The target is a cysteine desulfurase from Oenococcus: MAFENTVLVRGDQGYRISPEIKAFTLRDLGFALNNAGAFVQTNMLEPEKGFSASRKLKITFTKDLTAFKISLLSGNEAINIDIFSNPKDKVLVEQYRFFMKQLIDRKVIETIS

The starting binder is a 70-residue minibinder: SEEVARLKNLIKFMKYTIKAMKKELRKVRARVAAGLPPGSEHTPDPTEGIRMIGKAQRNLRDLQAALAAQ

A model of the two together, with the target as the first chain:
Amino acid sequence: MAFENTVLVRGDQGYRISPEIKAFTLRDLGFALNNAGAFVQTNMLEPEKGFSASRKLKITFTKDLTAFKISLLSGNEAINIDIFSNPKDKVLVEQYRFFMKQLIDRKVIETIS
Amino acid sequence: SEEVARLKNLIKFMKYTIKAMKKELRKVRARVAAGLPPGSEHTPDPTEGIRMIGKAQRNLRDLQAALAAQ
């Protein structure tokens, strides 16, 4: 999946990078730099299963903060997953909503109406 | 109320997150002490692990405060 300024999350909605995004805010929210200098945050959606088994929400911003990705991943991060279609996954969706709301509240991303 | 139930669920979620990350950090430290690489998969380094725990602890504090305000 390519980095974009605007990302559609299938089963949810679209998001764009806020013009007020700052690297300080990303570090405060727990993003870490990878070898390419991108900012990466990985969140467990099922922490009771442990880090390796838990499905994950991974959010990555390019070094220059102009593009990003939002990925919902299996425990080994090899497969993109759907958390929105199955009613059994309602708790995961609530946790996803919590993380997305933090990004919106801290002016990292915005919803697209 | 639905908001109280939601906050209670998120608090429980953060407590499990802290527990899981502390366990993961112990594994990473044990591997480093044995002269092995920090992880075989998506295991954060010790500094990243500490930061992730700190963030989850702040989230927990904020959620507990929000619940108390209900």

The site on the target includes a helical face bearing Glu94, Gln95, Phe98, Phe99 and Gln102, a stretch from Thr42 to Ser52, and another from Arg27 to Ala32. The binder meets it with two helices and their connecting loop. All structures and changes in binding described here are computed, not measured. Each design is made from and compared with the parent, the best sequence so far.

L10E is predicted to be highly damaging. In the parent, Leu10 of helix 1 rests against target Phe98, whereas the mutant cannot be placed reliably. A carboxylate is probably costly to bury against this aromatic ring.

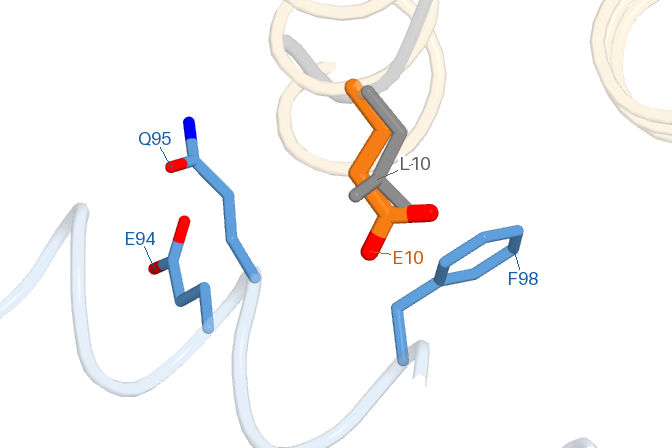
L10E overlaid on the parent's pose near target Glu94, Gln95 and Phe98, with the old side chain gray, the new one orange and target residues blue. Dashes in these pictures mark polar contacts in a single prediction; the text goes by what most predictions agree on, which may be fewer bonds.

L10H/F13L comes out far behind in the prediction. It replaces both Leu10 and its helical neighbor Phe13, which touches target Met44, Leu45, Pro47, Gln95 and Phe99. No dependable pose results, and the mutations' effects cannot be separated.

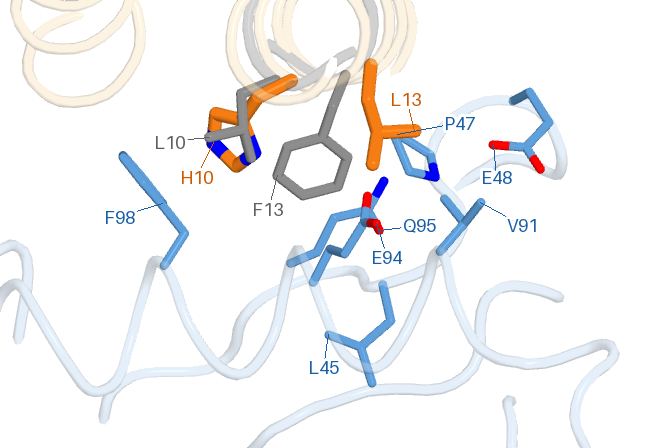
L10H/F13L overlaid on the parent's pose near target Pro47, Gln95 and Phe98.

L63F is expected to be a weaker binder. Either side chain reaches target Phe98 from helix 2, but binder Met14 loses target Phe98 and Phe99, suggesting that the larger ring disturbs nearby packing.

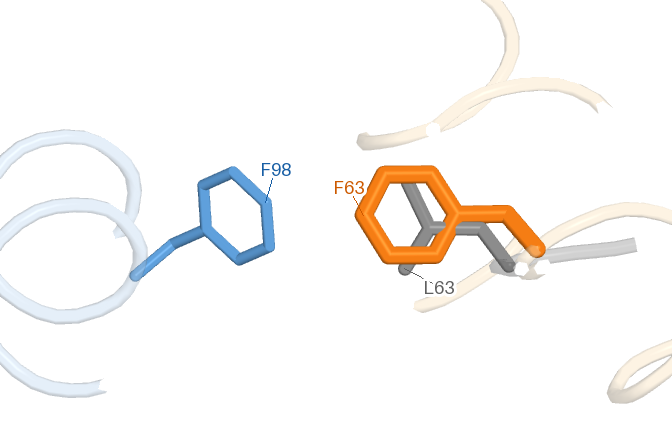
L63F beside target Phe98.

L10P is predicted to be tolerated. Proline keeps the contact with target Phe98, while binder Phe13 trades target Met44, Leu45 and Phe99 for Val91. Although proline usually strains a helix, its nonpolar ring may suit this spot better than a charge. The starting binder remains the parent.

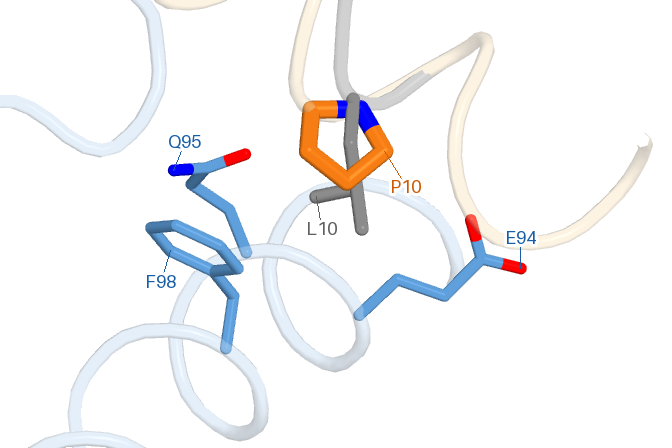
L10P beside target Gln95 and Phe98.

K55F is predicted to be beneficial and becomes the parent. On helix 2, Lys55 touches only target Leu29, while phenylalanine also reaches Gly30 and Gln102. Removing a charge beside the target's leucine plausibly helps. Binder His42 also gains contact with target Phe51.

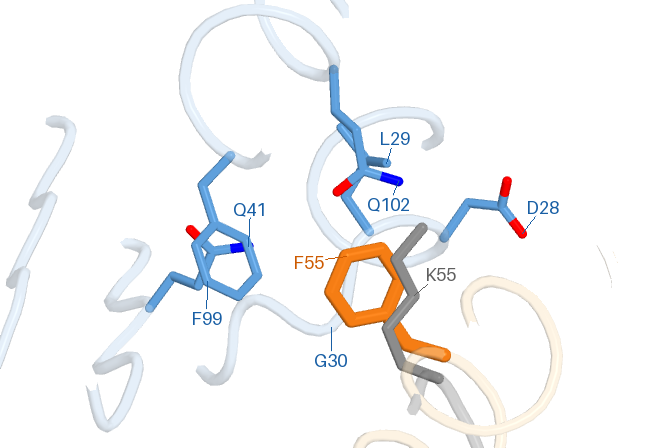
K55F with target Leu29, Gly30 and Gln102.

N9R/Y16V comes out ahead in the prediction, and both helix 1 mutations are kept. Asn9 only grazes target Glu94, whereas the longer, positive arginine forms a salt bridge with it. Val16 preserves the tyrosine's contacts with target Pro47 and Glu48. The bridge may contribute, but neither mutation is tested alone.

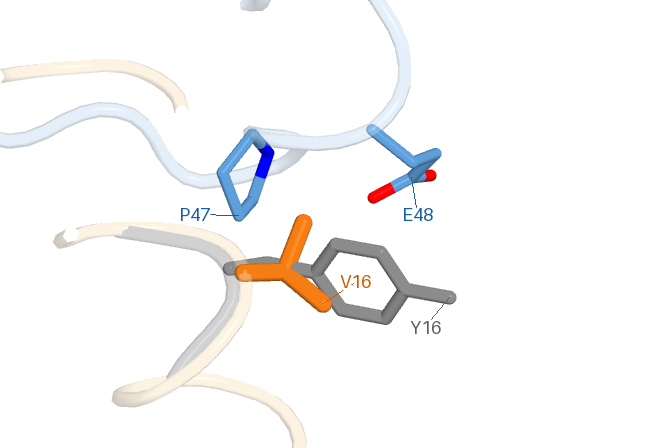
Y16V against target Pro47 and Glu48.

R9E/R51P is predicted to be deleterious. Reversing the charge at binder position 9 removes the bridge to target Glu94. Arg51 lightly touches target Arg27 and Phe31, while proline sits against Gly30. The lost bridge, proline strain in helix 2, or both could be responsible.

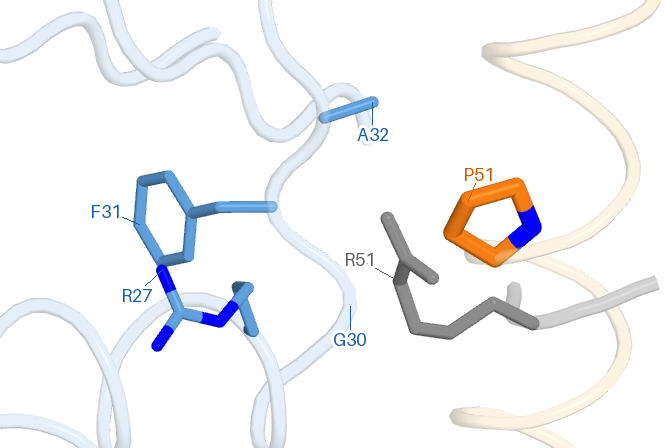
R51P near target Arg27, Gly30 and Phe31.

A30R/H42N is predicted to be neutral and is not kept. Binder position 30 makes no lasting target contact in either form. In the loop, asparagine gives up the contacts of His42 with target Thr42 and Phe51, which therefore seem dispensable.

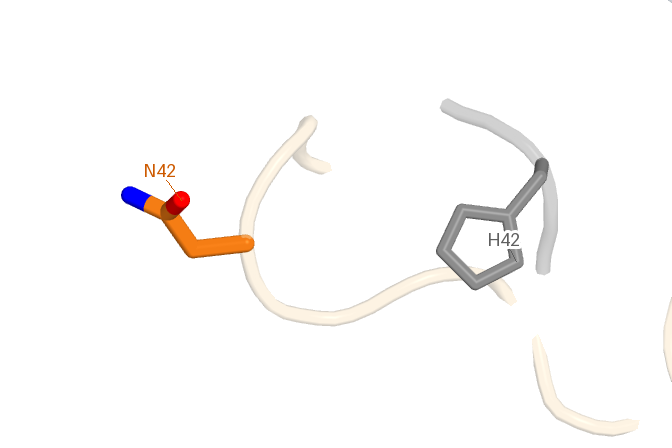
H42N, with the parent overlaid on the new pose and no target residue close enough to draw.

F55V is expected to be a stronger binder and becomes the parent. Valine retains target Leu29 but releases Gly30 and Gln102. Meanwhile, binder Glu48 forms a salt bridge with target Arg27, and binder Arg51 hydrogen-bonds to that residue's backbone. The smaller side chain may let helix 2 settle into these polar contacts.

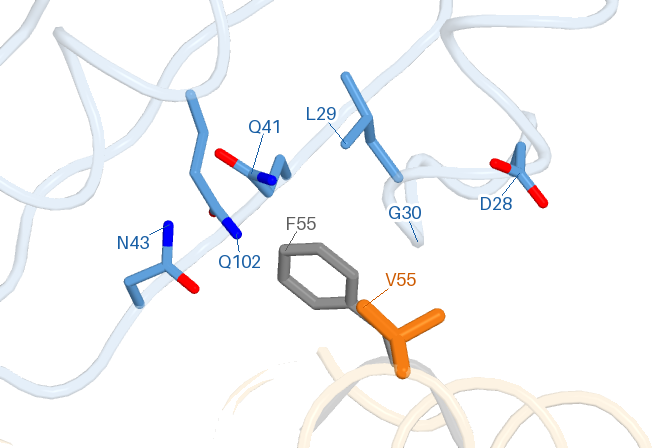
F55V with target Leu29, Gly30 and Gln102.

M21L/R51I comes out about level in the prediction, leaving the parent unchanged. On helix 1, Leu21 fits against target Met44, which Met21 only brushes. Ile51 loses the hydrogen bond to target Arg27 but also removes a like-charge pairing with it, and the bridge from binder Glu48 disappears. Gains and losses may cancel.

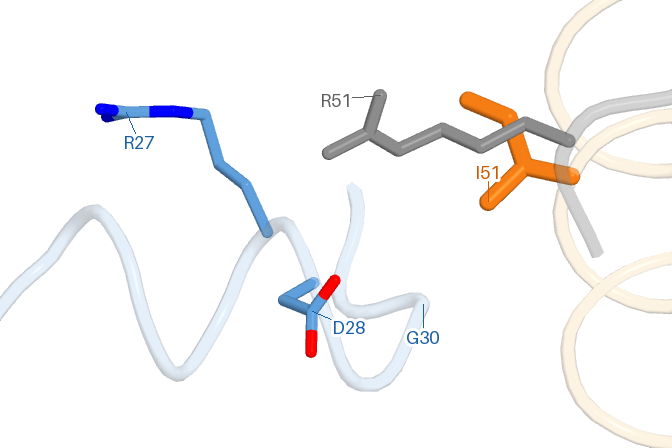
R51I near target Arg27, Asp28 and Gly30.

M21L/G39E/R51I/V55F is predicted to be advantageous and is carried forward whole. Leu21 again meets target Met44, and Glu39 in the loop skims target Ser52, where glycine made no lasting contact. Ile51 exchanges target Arg27 for Gly30 and Ala32, while Phe55 extends beyond target Leu29 to Gly30, Phe99 and Gln102. Since M21L/R51I alone is neutral, the gain appears to need G39E, V55F or both. The preferred size at binder position 55 may depend on residue 51, a helical turn away.

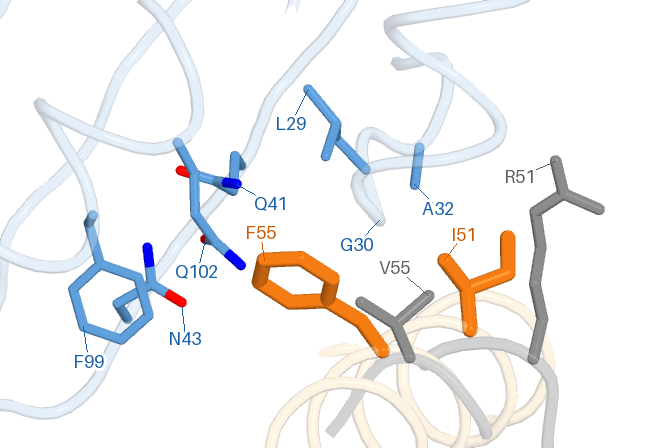
R51I/V55F with target Leu29, Gly30, Ala32, Phe99 and Gln102.

R6N/M14L/P44L/R58H comes out behind in the prediction. Asn6 turns a glancing contact with target Glu94 into a hydrogen bond, and Leu44, like proline, touches target Phe51. However, Leu14 loses the methionine's contacts with target Phe98 and Phe99, and His58 loses the arginine's hydrogen bond to the backbone of target Asp28. These shorter replacements may lack the reach, though neither is isolated.

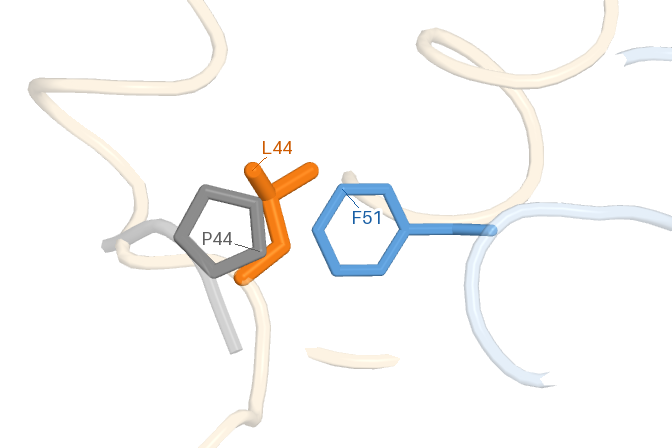
P44L beside target Phe51.

L10D/T17F/H42F/F55I is expected to be a much weaker binder. Asp10 puts a carboxylate against target Phe98, recalling L10E. Phe42 loses the histidine's hydrogen bond to target Glu77, and Ile55 only grazes target Asp28, Leu29 and Gly30. Phe17 adds target Met44 and Phe99 to the threonine's contact with Pro47. Binder Asp10 is a likely contributor, but the other mutations may share the cost.

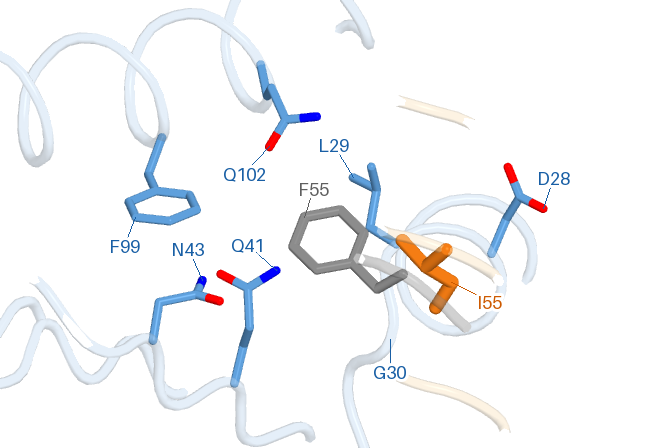
F55I near target Asp28, Leu29, Gly30 and Gln102.

F13M/A20L/E48I/F55L is predicted to be strongly deleterious. Met13 loses target Leu45 and Phe99 while gaining target Glu48, and Leu55 keeps only target Leu29. Binder Leu20 and Ile48 retain their partners, but the binder shifts on the site, separating its Met14, Thr17 and Leu21 from target Phe99, Pro47 and Met44, respectively. The combination seems to unseat helix 1.

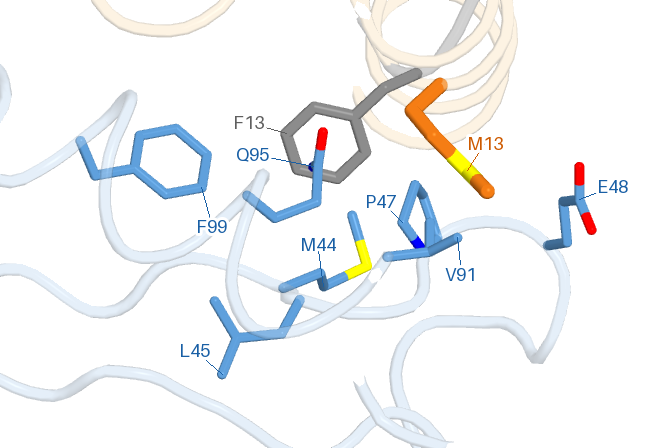
F13M among target Leu45, Pro47, Glu48, Gln95 and Phe99.

A20M/E39H is predicted to be damaging. Ala20 lies against target Met44 and Pro47, and methionine swaps the latter for Gly50. His39 loses the light touch on target Ser52, and binder Met52 leaves target Thr42. Binder position 20 may have little spare room, although the loop mutation could also matter.

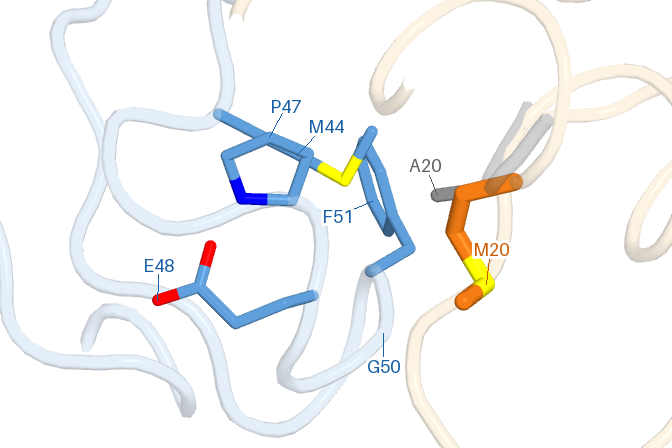
A20M near target Met44, Pro47 and Gly50.

M52W/F55V is predicted to be neutral and is not adopted. On helix 2, Trp52 meets target Thr42 and Phe51 as methionine does. Val55 again keeps only target Leu29, but this time no bonds to target Arg27 appear. That fits the idea that valine's earlier advantage depends on binder Arg51, though M52W clouds the comparison.

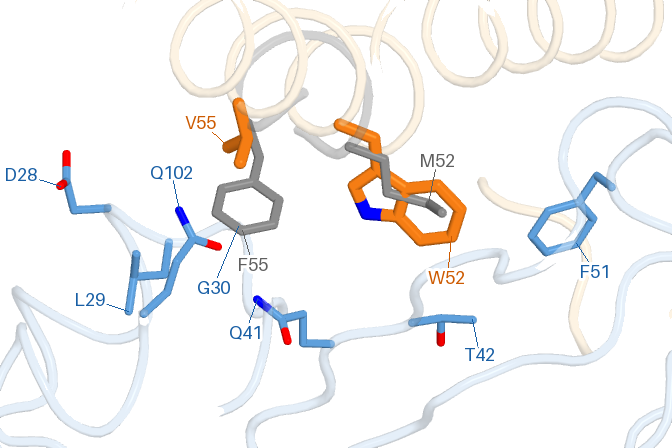
M52W/F55V with target Leu29, Thr42 and Phe51.

F13M is predicted to be tolerated, without displacing the parent. Methionine keeps target Pro47 and Gln95 and exchanges Leu45 and Phe99 for Val91. A flexible hydrophobic chain can apparently stand in for the ring, so F13M alone is unlikely to explain the large loss in F13M/A20L/E48I/F55L.

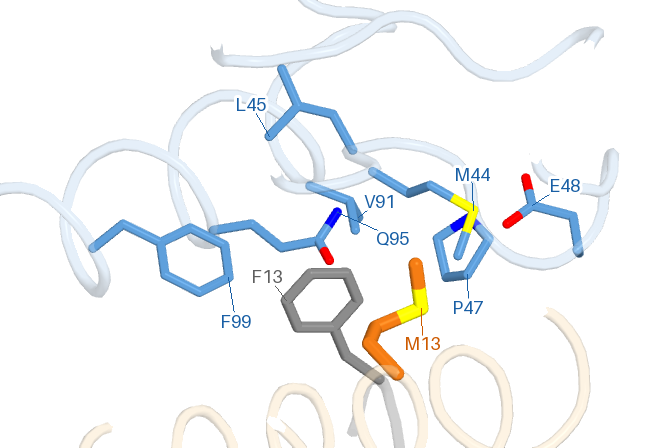
F13M among target Pro47, Val91, Gln95 and Phe99.

The best design overall carries N9R/Y16V/M21L/G39E/R51I/K55F, has a confidently modelled interface and comes out far ahead of the start in the prediction: SEEVARLKRLIKFMKVTIKALKKELRKVRARVAAGLPPESEHTPDPTEGIIMIGFAQRNLRDLQAALAAQ

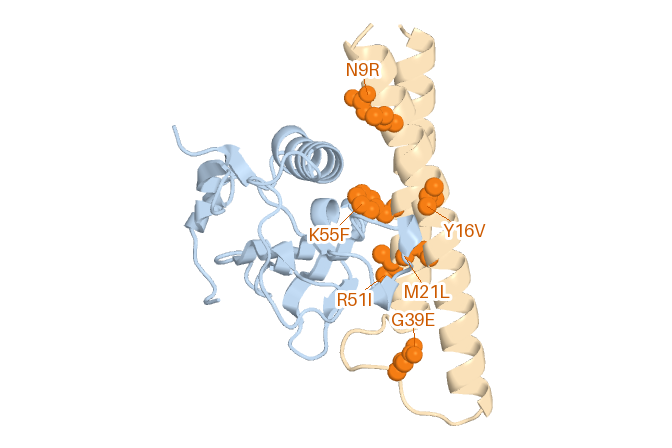
The final complex, with the target pale blue, the binder pale orange and side chains that differ from the start as orange spheres.

Against this target, the predictions favor nonpolar cover for its Phe98 and Phe99, supplied by binder Leu10, Met14, Leu63 and Phe13, where methionine also serves. Binder Val16, Ala20 and Leu21 continue that surface over target Pro47 and Met44. Binder position 55 does best with a hydrophobic side chain on target Leu29: valine alongside binder Arg51, or phenylalanine alongside Ile51 in the best design. The favored polar contacts join binder Arg9 to target Glu94, binder Arg58 to the backbone of target Asp28, and binder Asn59 to target Gln102. In the binder, the predictions argue most clearly against an acidic residue at position 10 and phenylalanine at 63. On the less direct evidence of combined mutations, they also disfavor bulk at 20, shorter side chains at 14 and 58, and glutamate at 9 together with proline at 51.